How does a binder grip a surface where charged side chains surround a few greasy ones? The target, a DUF3861 domain-containing protein from Pseudomonadota, offers a strand rich in basic residues beside a helix mixing acidic, basic and nonpolar groups. A partner must cover the hydrocarbon while compensating the polar groups for the water it displaces. Here that partner is a nanobody.

Target sequence: MKPYTIEVQRLKSIRHDHHGLIEVSLDALVSARQAARDDSEAGVPSSCLSIPVEHARTLVLLLKQQLNELDKLNPRSRRSGRA

Starting nanobody: DVQLVESGGGLVQAGGSLRLSCAASGFTFSNYPMYWGRQAPGKGREWVSGIEAGGNYPAYASSVKGRFTISRDNAKNTLYLQMNNLKPEDTALYYCVKVEPVPEDGGYKIKIYEYWGQGTQVTVSS

Every structure and every verdict on binding here comes from computation, not experiment. Residues are numbered sequentially along each chain, without an antibody numbering scheme.

At the start, the binder's CDR3 loop runs along the target strand, with Y108, I110 and I112 pairing backbone to backbone with target H16, I14 and K12. Binder P33, W47 and E52 gather around target E54 on the helix. Each trial is compared with the reference, the best design so far, and substitutions always name binder residues.

## Trial 1: Glutamines in CDR3

What does V99Q + Y108Q do to the starting design? The modelled interaction gets stronger. Binder V99 has no steady contact, whereas Q99 brushes target R10, L11 and H55. Q108 keeps the tyrosine's backbone pairing and packing with target H16, adding a hydrogen bond to the H16 backbone and another from its own backbone to target Q66. These bonds may outweigh lost packing on target L62 and new close approaches of like charges. Both substitutions enter the reference, sharing the credit.

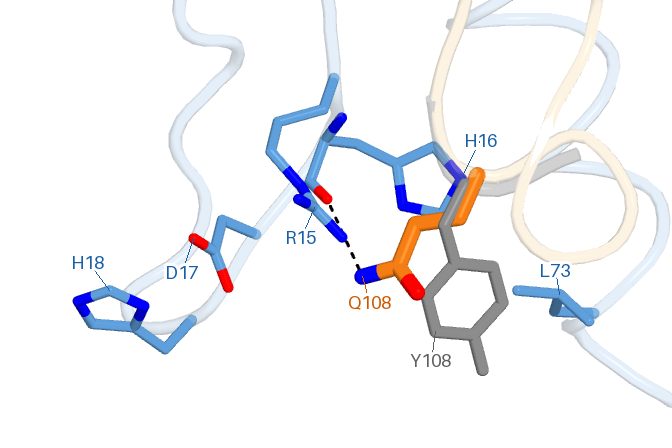
Y108Q near target R15, H16 and D17, with the old side chain gray, the new one orange and target residues blue. Here and below, any dashes link polar atoms that lie close in one sampled model; the description keeps to bonds found in a majority of the models.

## Trial 2: CDR2 and position 114

How does G50E + E52Q + E114D fare? It brings a large predicted loss, with no reliable pose. In the reference, binder G50 grazes target E54, E52 forms a salt bridge with target R57, and E114 lies near target R10. Placing an acid beside E54 while neutralizing R57's partner is plausibly costly, though the substitutions cannot be separated.

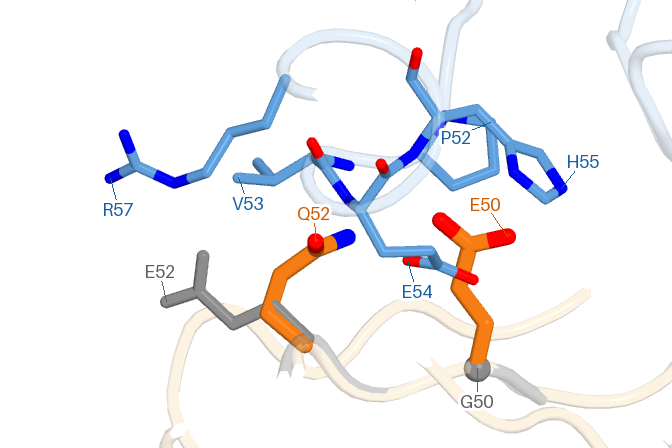
E52Q and G50E, laid onto the reference pose, near target E54, H55 and R57.

## Trial 3: A shorter amide

Does Q108N matter? The predicted interaction is about the same. Asparagine keeps the backbone pairing and packing with target H16 and still hydrogen-bonds to that residue, although the bond to target Q66 goes. Either amide seems to serve, and Q108 stays.

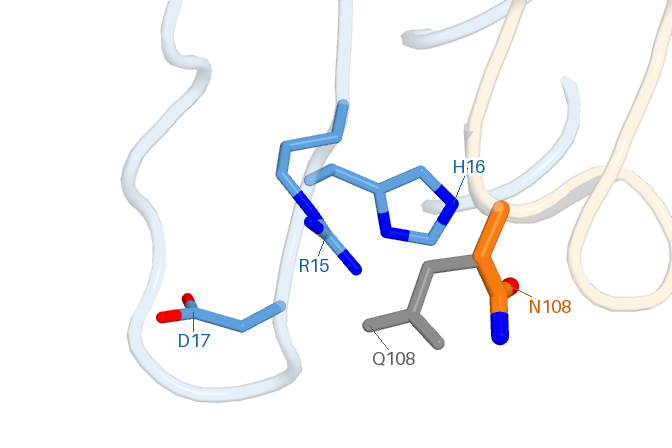
Q108N beside target R15, H16 and D17.

## Trial 4: Alanine and arginines

What follows from G50A + Q108R + I110R? The modelled interaction gets much weaker, and no pose is dependable. In the reference, binder Q108 bonds to target H16 and I110 rests against target I14, L62 and Q65. Arginine at 110 would push charge into a largely nonpolar patch, and both arginines would join an already basic strand. Alanine may also crowd target E54.

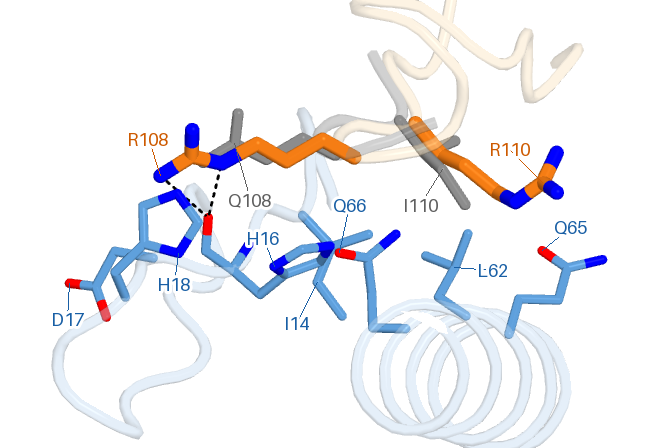
Q108R and I110R with target I14, H16, L62 and Q65.

## Trial 5: A hydroxyl in CDR1

What is the effect of Y35F? The result is a predicted gain. Binder Y35 only skims target R10, while F35 packs against it, and binder R45 no longer sits close to that like charge. Removing the hydroxyl may let the ring settle without burying a polar group. As the only change, Y35F earns the credit and joins the reference.

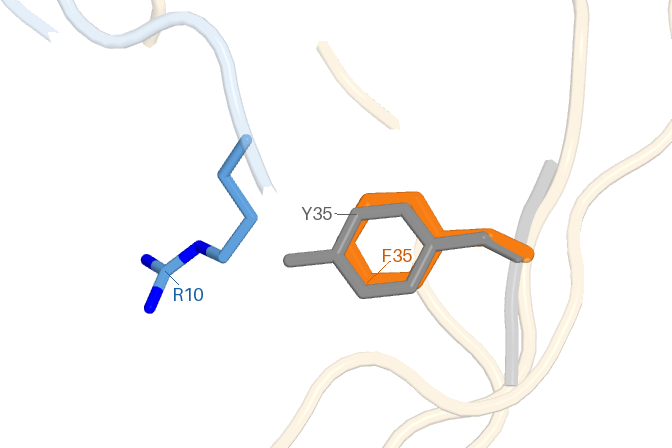
Y35F beside target R10.

## Trial 6: Tryptophan and serine

Where does Q108W + I110S lead? The modelled interaction gets weaker. W108 adds packing on target H18 and L73 but gives up glutamine's extra hydrogen bond to H16. S110 keeps its backbone pairing yet loses the packing on target I14, L62 and Q65, and binder D105 loses a salt bridge with target R15. The new aromatic contacts apparently cannot offset these losses.

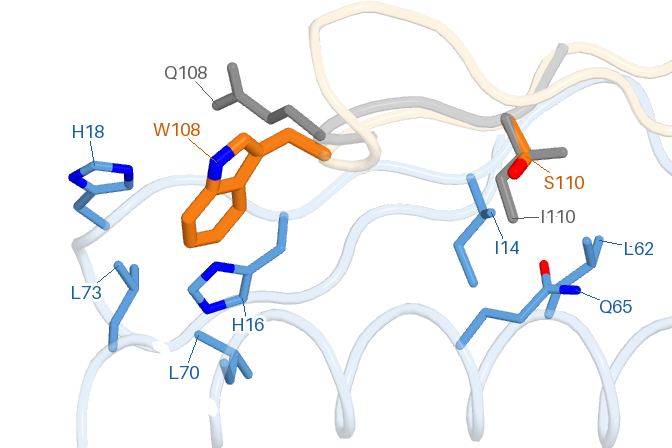
Q108W and I110S among target I14, H16, H18, L62 and L73.

## Trial 7: A proline in CDR3

Is P103I any different? The predicted interaction holds roughly level. Binder P103 has no consistent contact, and isoleucine only grazes target Q65, probably too little for its hydrocarbon to count. The reference keeps proline.

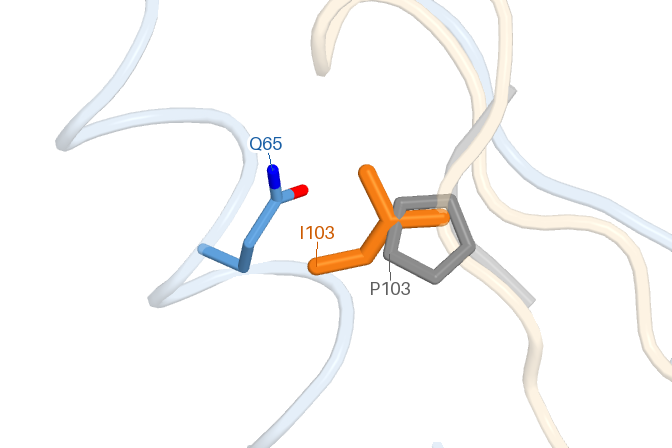
P103I near target Q65.

## Trial 8: Along the paired strand

What comes of Q108L + K109W + I112H? A large predicted loss follows, without a trustworthy pose. In the reference, binder Q108 bonds to target H16, K109 lies against target R15, and I112 packs on target L11 and K12. Leucine cannot make side-chain hydrogen bonds, tryptophan adds bulk, and histidine brings polarity to a nonpolar contact. Any of these might disturb the pairing.

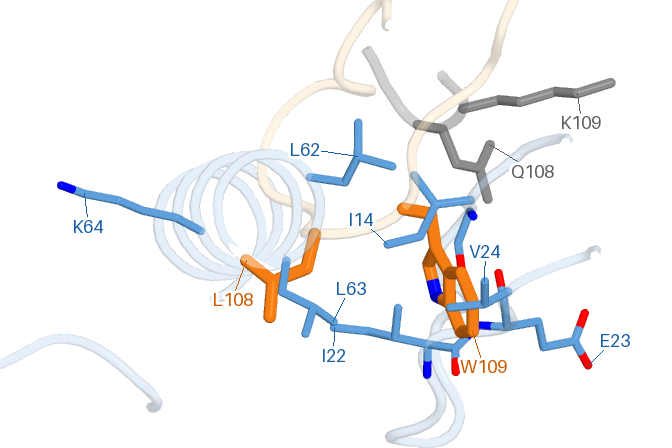
K109W and Q108L, laid onto the reference pose, with target I14, R15 and L62.

## Trial 9: Positions 33 and 50

How does the interface respond to P33Y + G50T? The modelled interaction gets far weaker, leaving no credible pose. Binder P33 packs on target E54 in the reference, with G50 just touching the same residue. Enlarging both may leave that glutamate too little room.

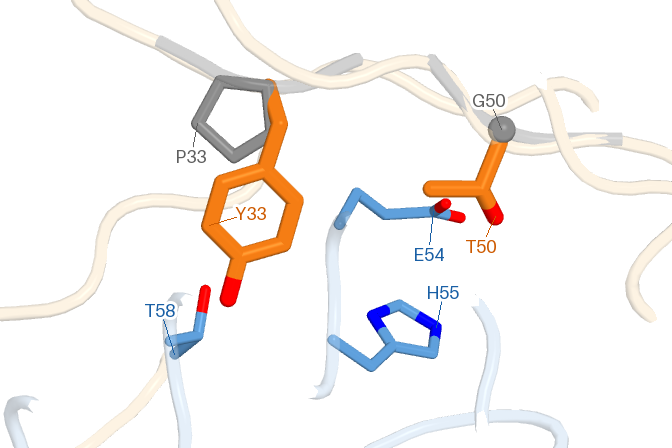
P33Y and G50T, laid onto the reference pose, near target E54, H55 and T58.

## Trial 10: Tryptophan in CDR2

What about A59W alone? It causes a large predicted loss, and the model finds no convincing pose. Binder A59 packs its methyl group against target P52. The likely explanation is that an indole ring cannot fit where the two surfaces already meet so closely.

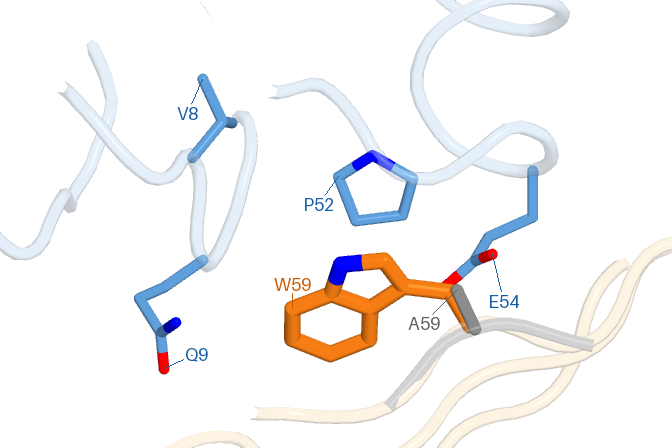
A59W, laid onto the reference pose, near target Q9, P52 and E54.

## Trial 11: Tyrosine and alanine

What happens with F35Y + I110A? The modelled interaction weakens. The ring at binder position 35 shifts from target R10 to H55. A110 keeps its backbone bond but no longer packs on target I14, L62 or Q65. Binder I112 picks up L62, while D105 loses its salt bridge with target R15. Both substitutions probably contribute, since one reverses trial 5 and the other strips packing as serine does.

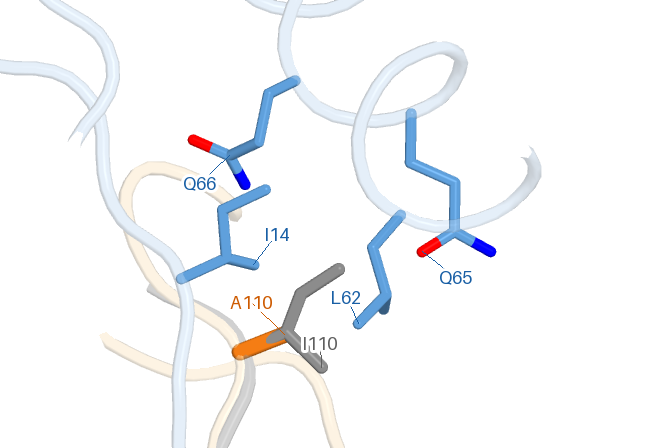
I110A facing target I14, L62 and Q65.

## Trial 12: Charge and branching

How does K109E + I110V + I112V compare? This gives a predicted gain. E109 still packs on target R15 but removes lysine's like-charge pairing, although no salt bridge appears. V110 retains isoleucine's contacts, and V112 keeps target L11 and K12 while also reaching L62. Relieved repulsion and a snug fit of strand-favoring valines are plausible reasons, neither tested alone. All three are carried forward.

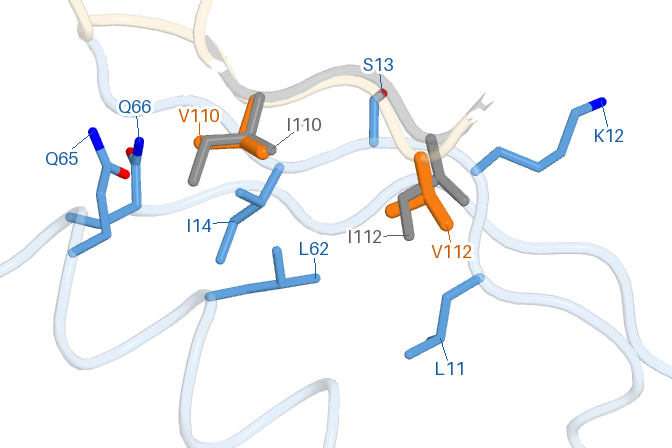
I110V and I112V with target L11, K12, I14, L62 and Q65.

## Trial 13: Asparagine and glutamate

What does G106N + V110E bring? The outcome is a predicted loss. N106, like glycine, hardly meets target E69. E110 retains its backbone pairing and packing on target L62 and Q65 but stops packing on I14. The backbones of binder G107 and Q108 also lose bonds to target Q65 and Q66, respectively. A carboxylate among nonpolar neighbors is the likelier cause.

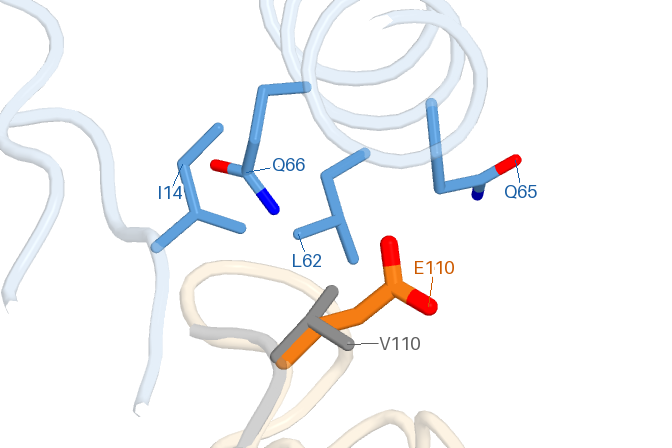
V110E near target I14, L62, Q65 and Q66.

## Trial 14: Replacing glycines

How does G50P + G107H turn out? The modelled interaction becomes much weaker. P50 brushes target P52 instead of E54, binder W47 loses its hydrogen bond to E54, and binder E52 now sits close to that like charge. H107 adds packing on target E69 but loses glycine's backbone bond to Q66, and binder P101 leaves target L62. Both regions are disturbed, so either substitution could be responsible.

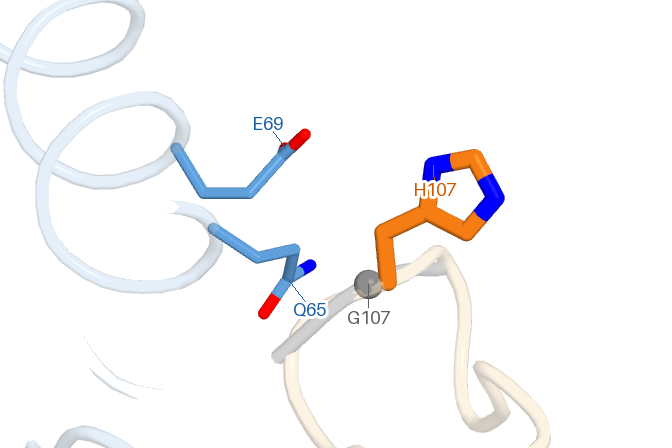
G107H beside target Q65 and E69.

## Trial 15: Leucines and aspartate

What results from G107L + E109L + E114D? The predicted loss is large, and no pose can be trusted. In the reference, binder G107 bonds through its backbone to target Q65 and Q66, E109 rests on target R15, and E114 forms a salt bridge with target R10. Leucines could strain the loop and forfeit a favorable charge, while aspartate may fall short of R10.

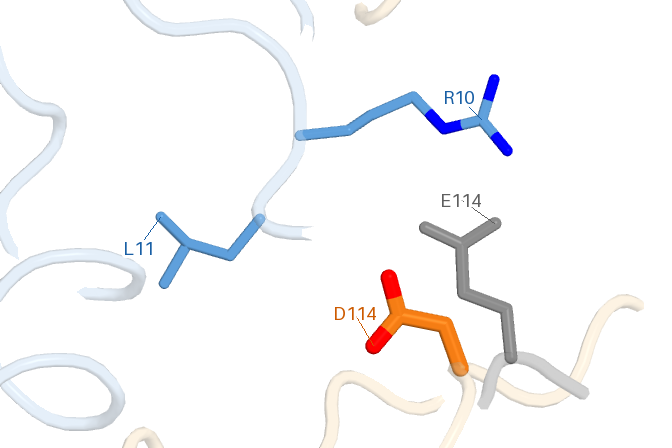
E114D, laid onto the reference pose, near target R10 and L11.

## Trial 16: Glycine in CDR2

Does I51G change anything? The modelled interaction is essentially unchanged. Both residues make only glancing contact with target E54, suggesting that this binder side chain contributes little to the interface. I51 is retained.

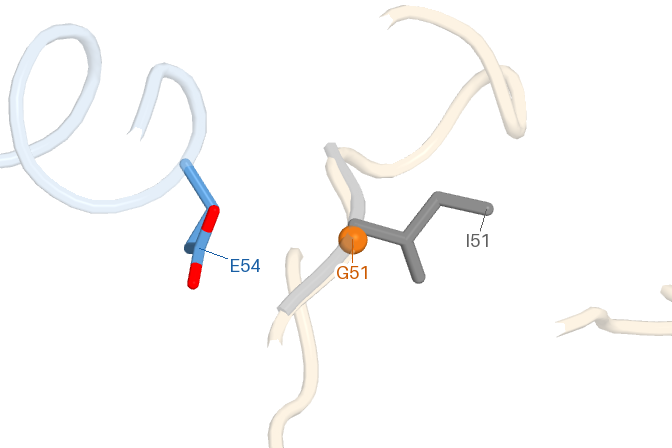
I51G near target E54.

## Trial 17: Moving a lysine

Does G106K + K111S shift the balance? There is no clear predicted gain or loss. Binder position 106 still only skirts target E69, forming no salt bridge, and position 111 still skims target K12 and S13. Both appear peripheral, and the reference stands.

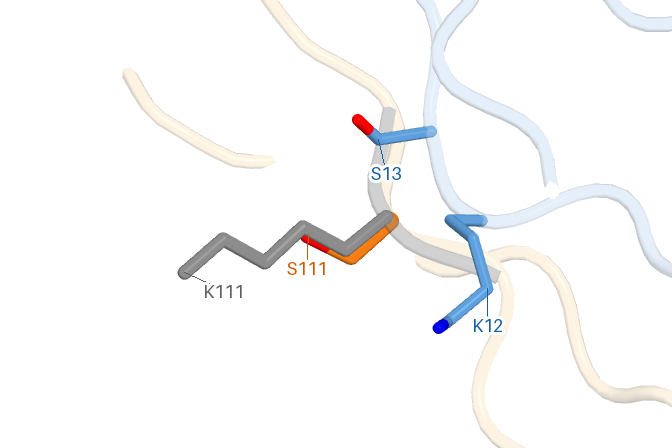
K111S beside target K12 and S13.

## Trial 18: Glycine and tyrosine

What is the verdict on E52G + Q108Y? The modelled interaction gets far weaker. G52 gives up the salt bridge with target R57 and the packing on E54. Y108 keeps most of glutamine's contacts but loses the backbone pairing with target H16. Binder W47 loses its bond to E54 and P101 its packing on target L62, though E114 gains packing on target R10. Since the starting design accommodates Y108, removing E52 is the stronger suspect.

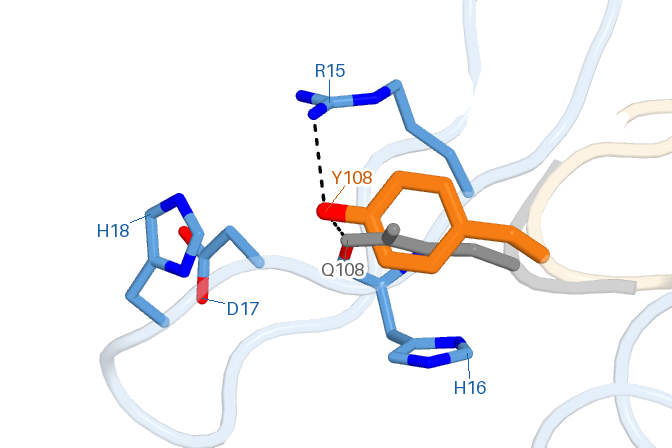
Q108Y near target R15, H16, D17 and H18.

## What this target wants

The best design comes from trial 12 and carries Y35F + V99Q + Y108Q + K109E + I110V + I112V. It shows a large predicted gain over the start, with moderate confidence in the interface.

Final nanobody: DVQLVESGGGLVQAGGSLRLSCAASGFTFSNYPMFWGRQAPGKGREWVSGIEAGGNYPAYASSVKGRFTISRDNAKNTLYLQMNNLKPEDTALYYCVKQEPVPEDGGQEVKVYEYWGQGTQVTVSS

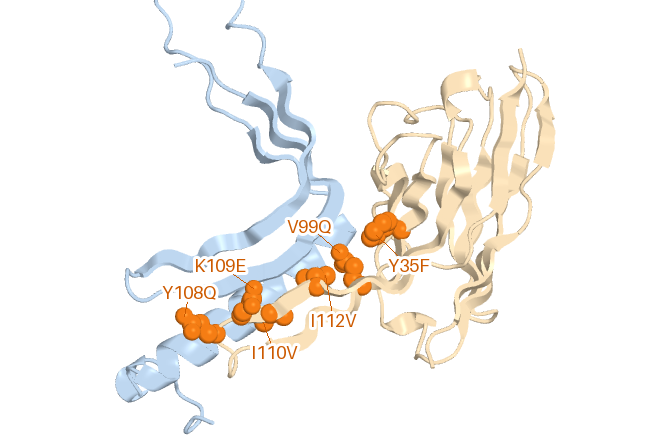
The final complex, with the target pale blue, the binder pale orange and side chains differing from the start as orange spheres.

The predictions favor a CDR3 that pairs its backbone with target K12, I14 and H16. Binder positions 110 and 112 suit branched nonpolar side chains, covering target L11, I14 and L62. Position 108 suits an amide beside H16, and glutamates at 109 and 114 complement target R15 and R10.

On the helix, the favored design has binder E52 bridging to target R57, W47 bonding to E54, Q99 to T58, and the G107 backbone to Q65 and Q66. Phenylalanine beats tyrosine at 35, although its final packing partner is target H55 rather than R10, leaving the reason uncertain.

The predictions argue against bulk at binder position 59, as tested alone. Evidence from combined substitutions also discourages replacing G50, G107 or E52, shortening E114, or making position 110 tiny or charged. Positions 51, 103, 106 and 111 tolerate the changes tried, without predicted benefit.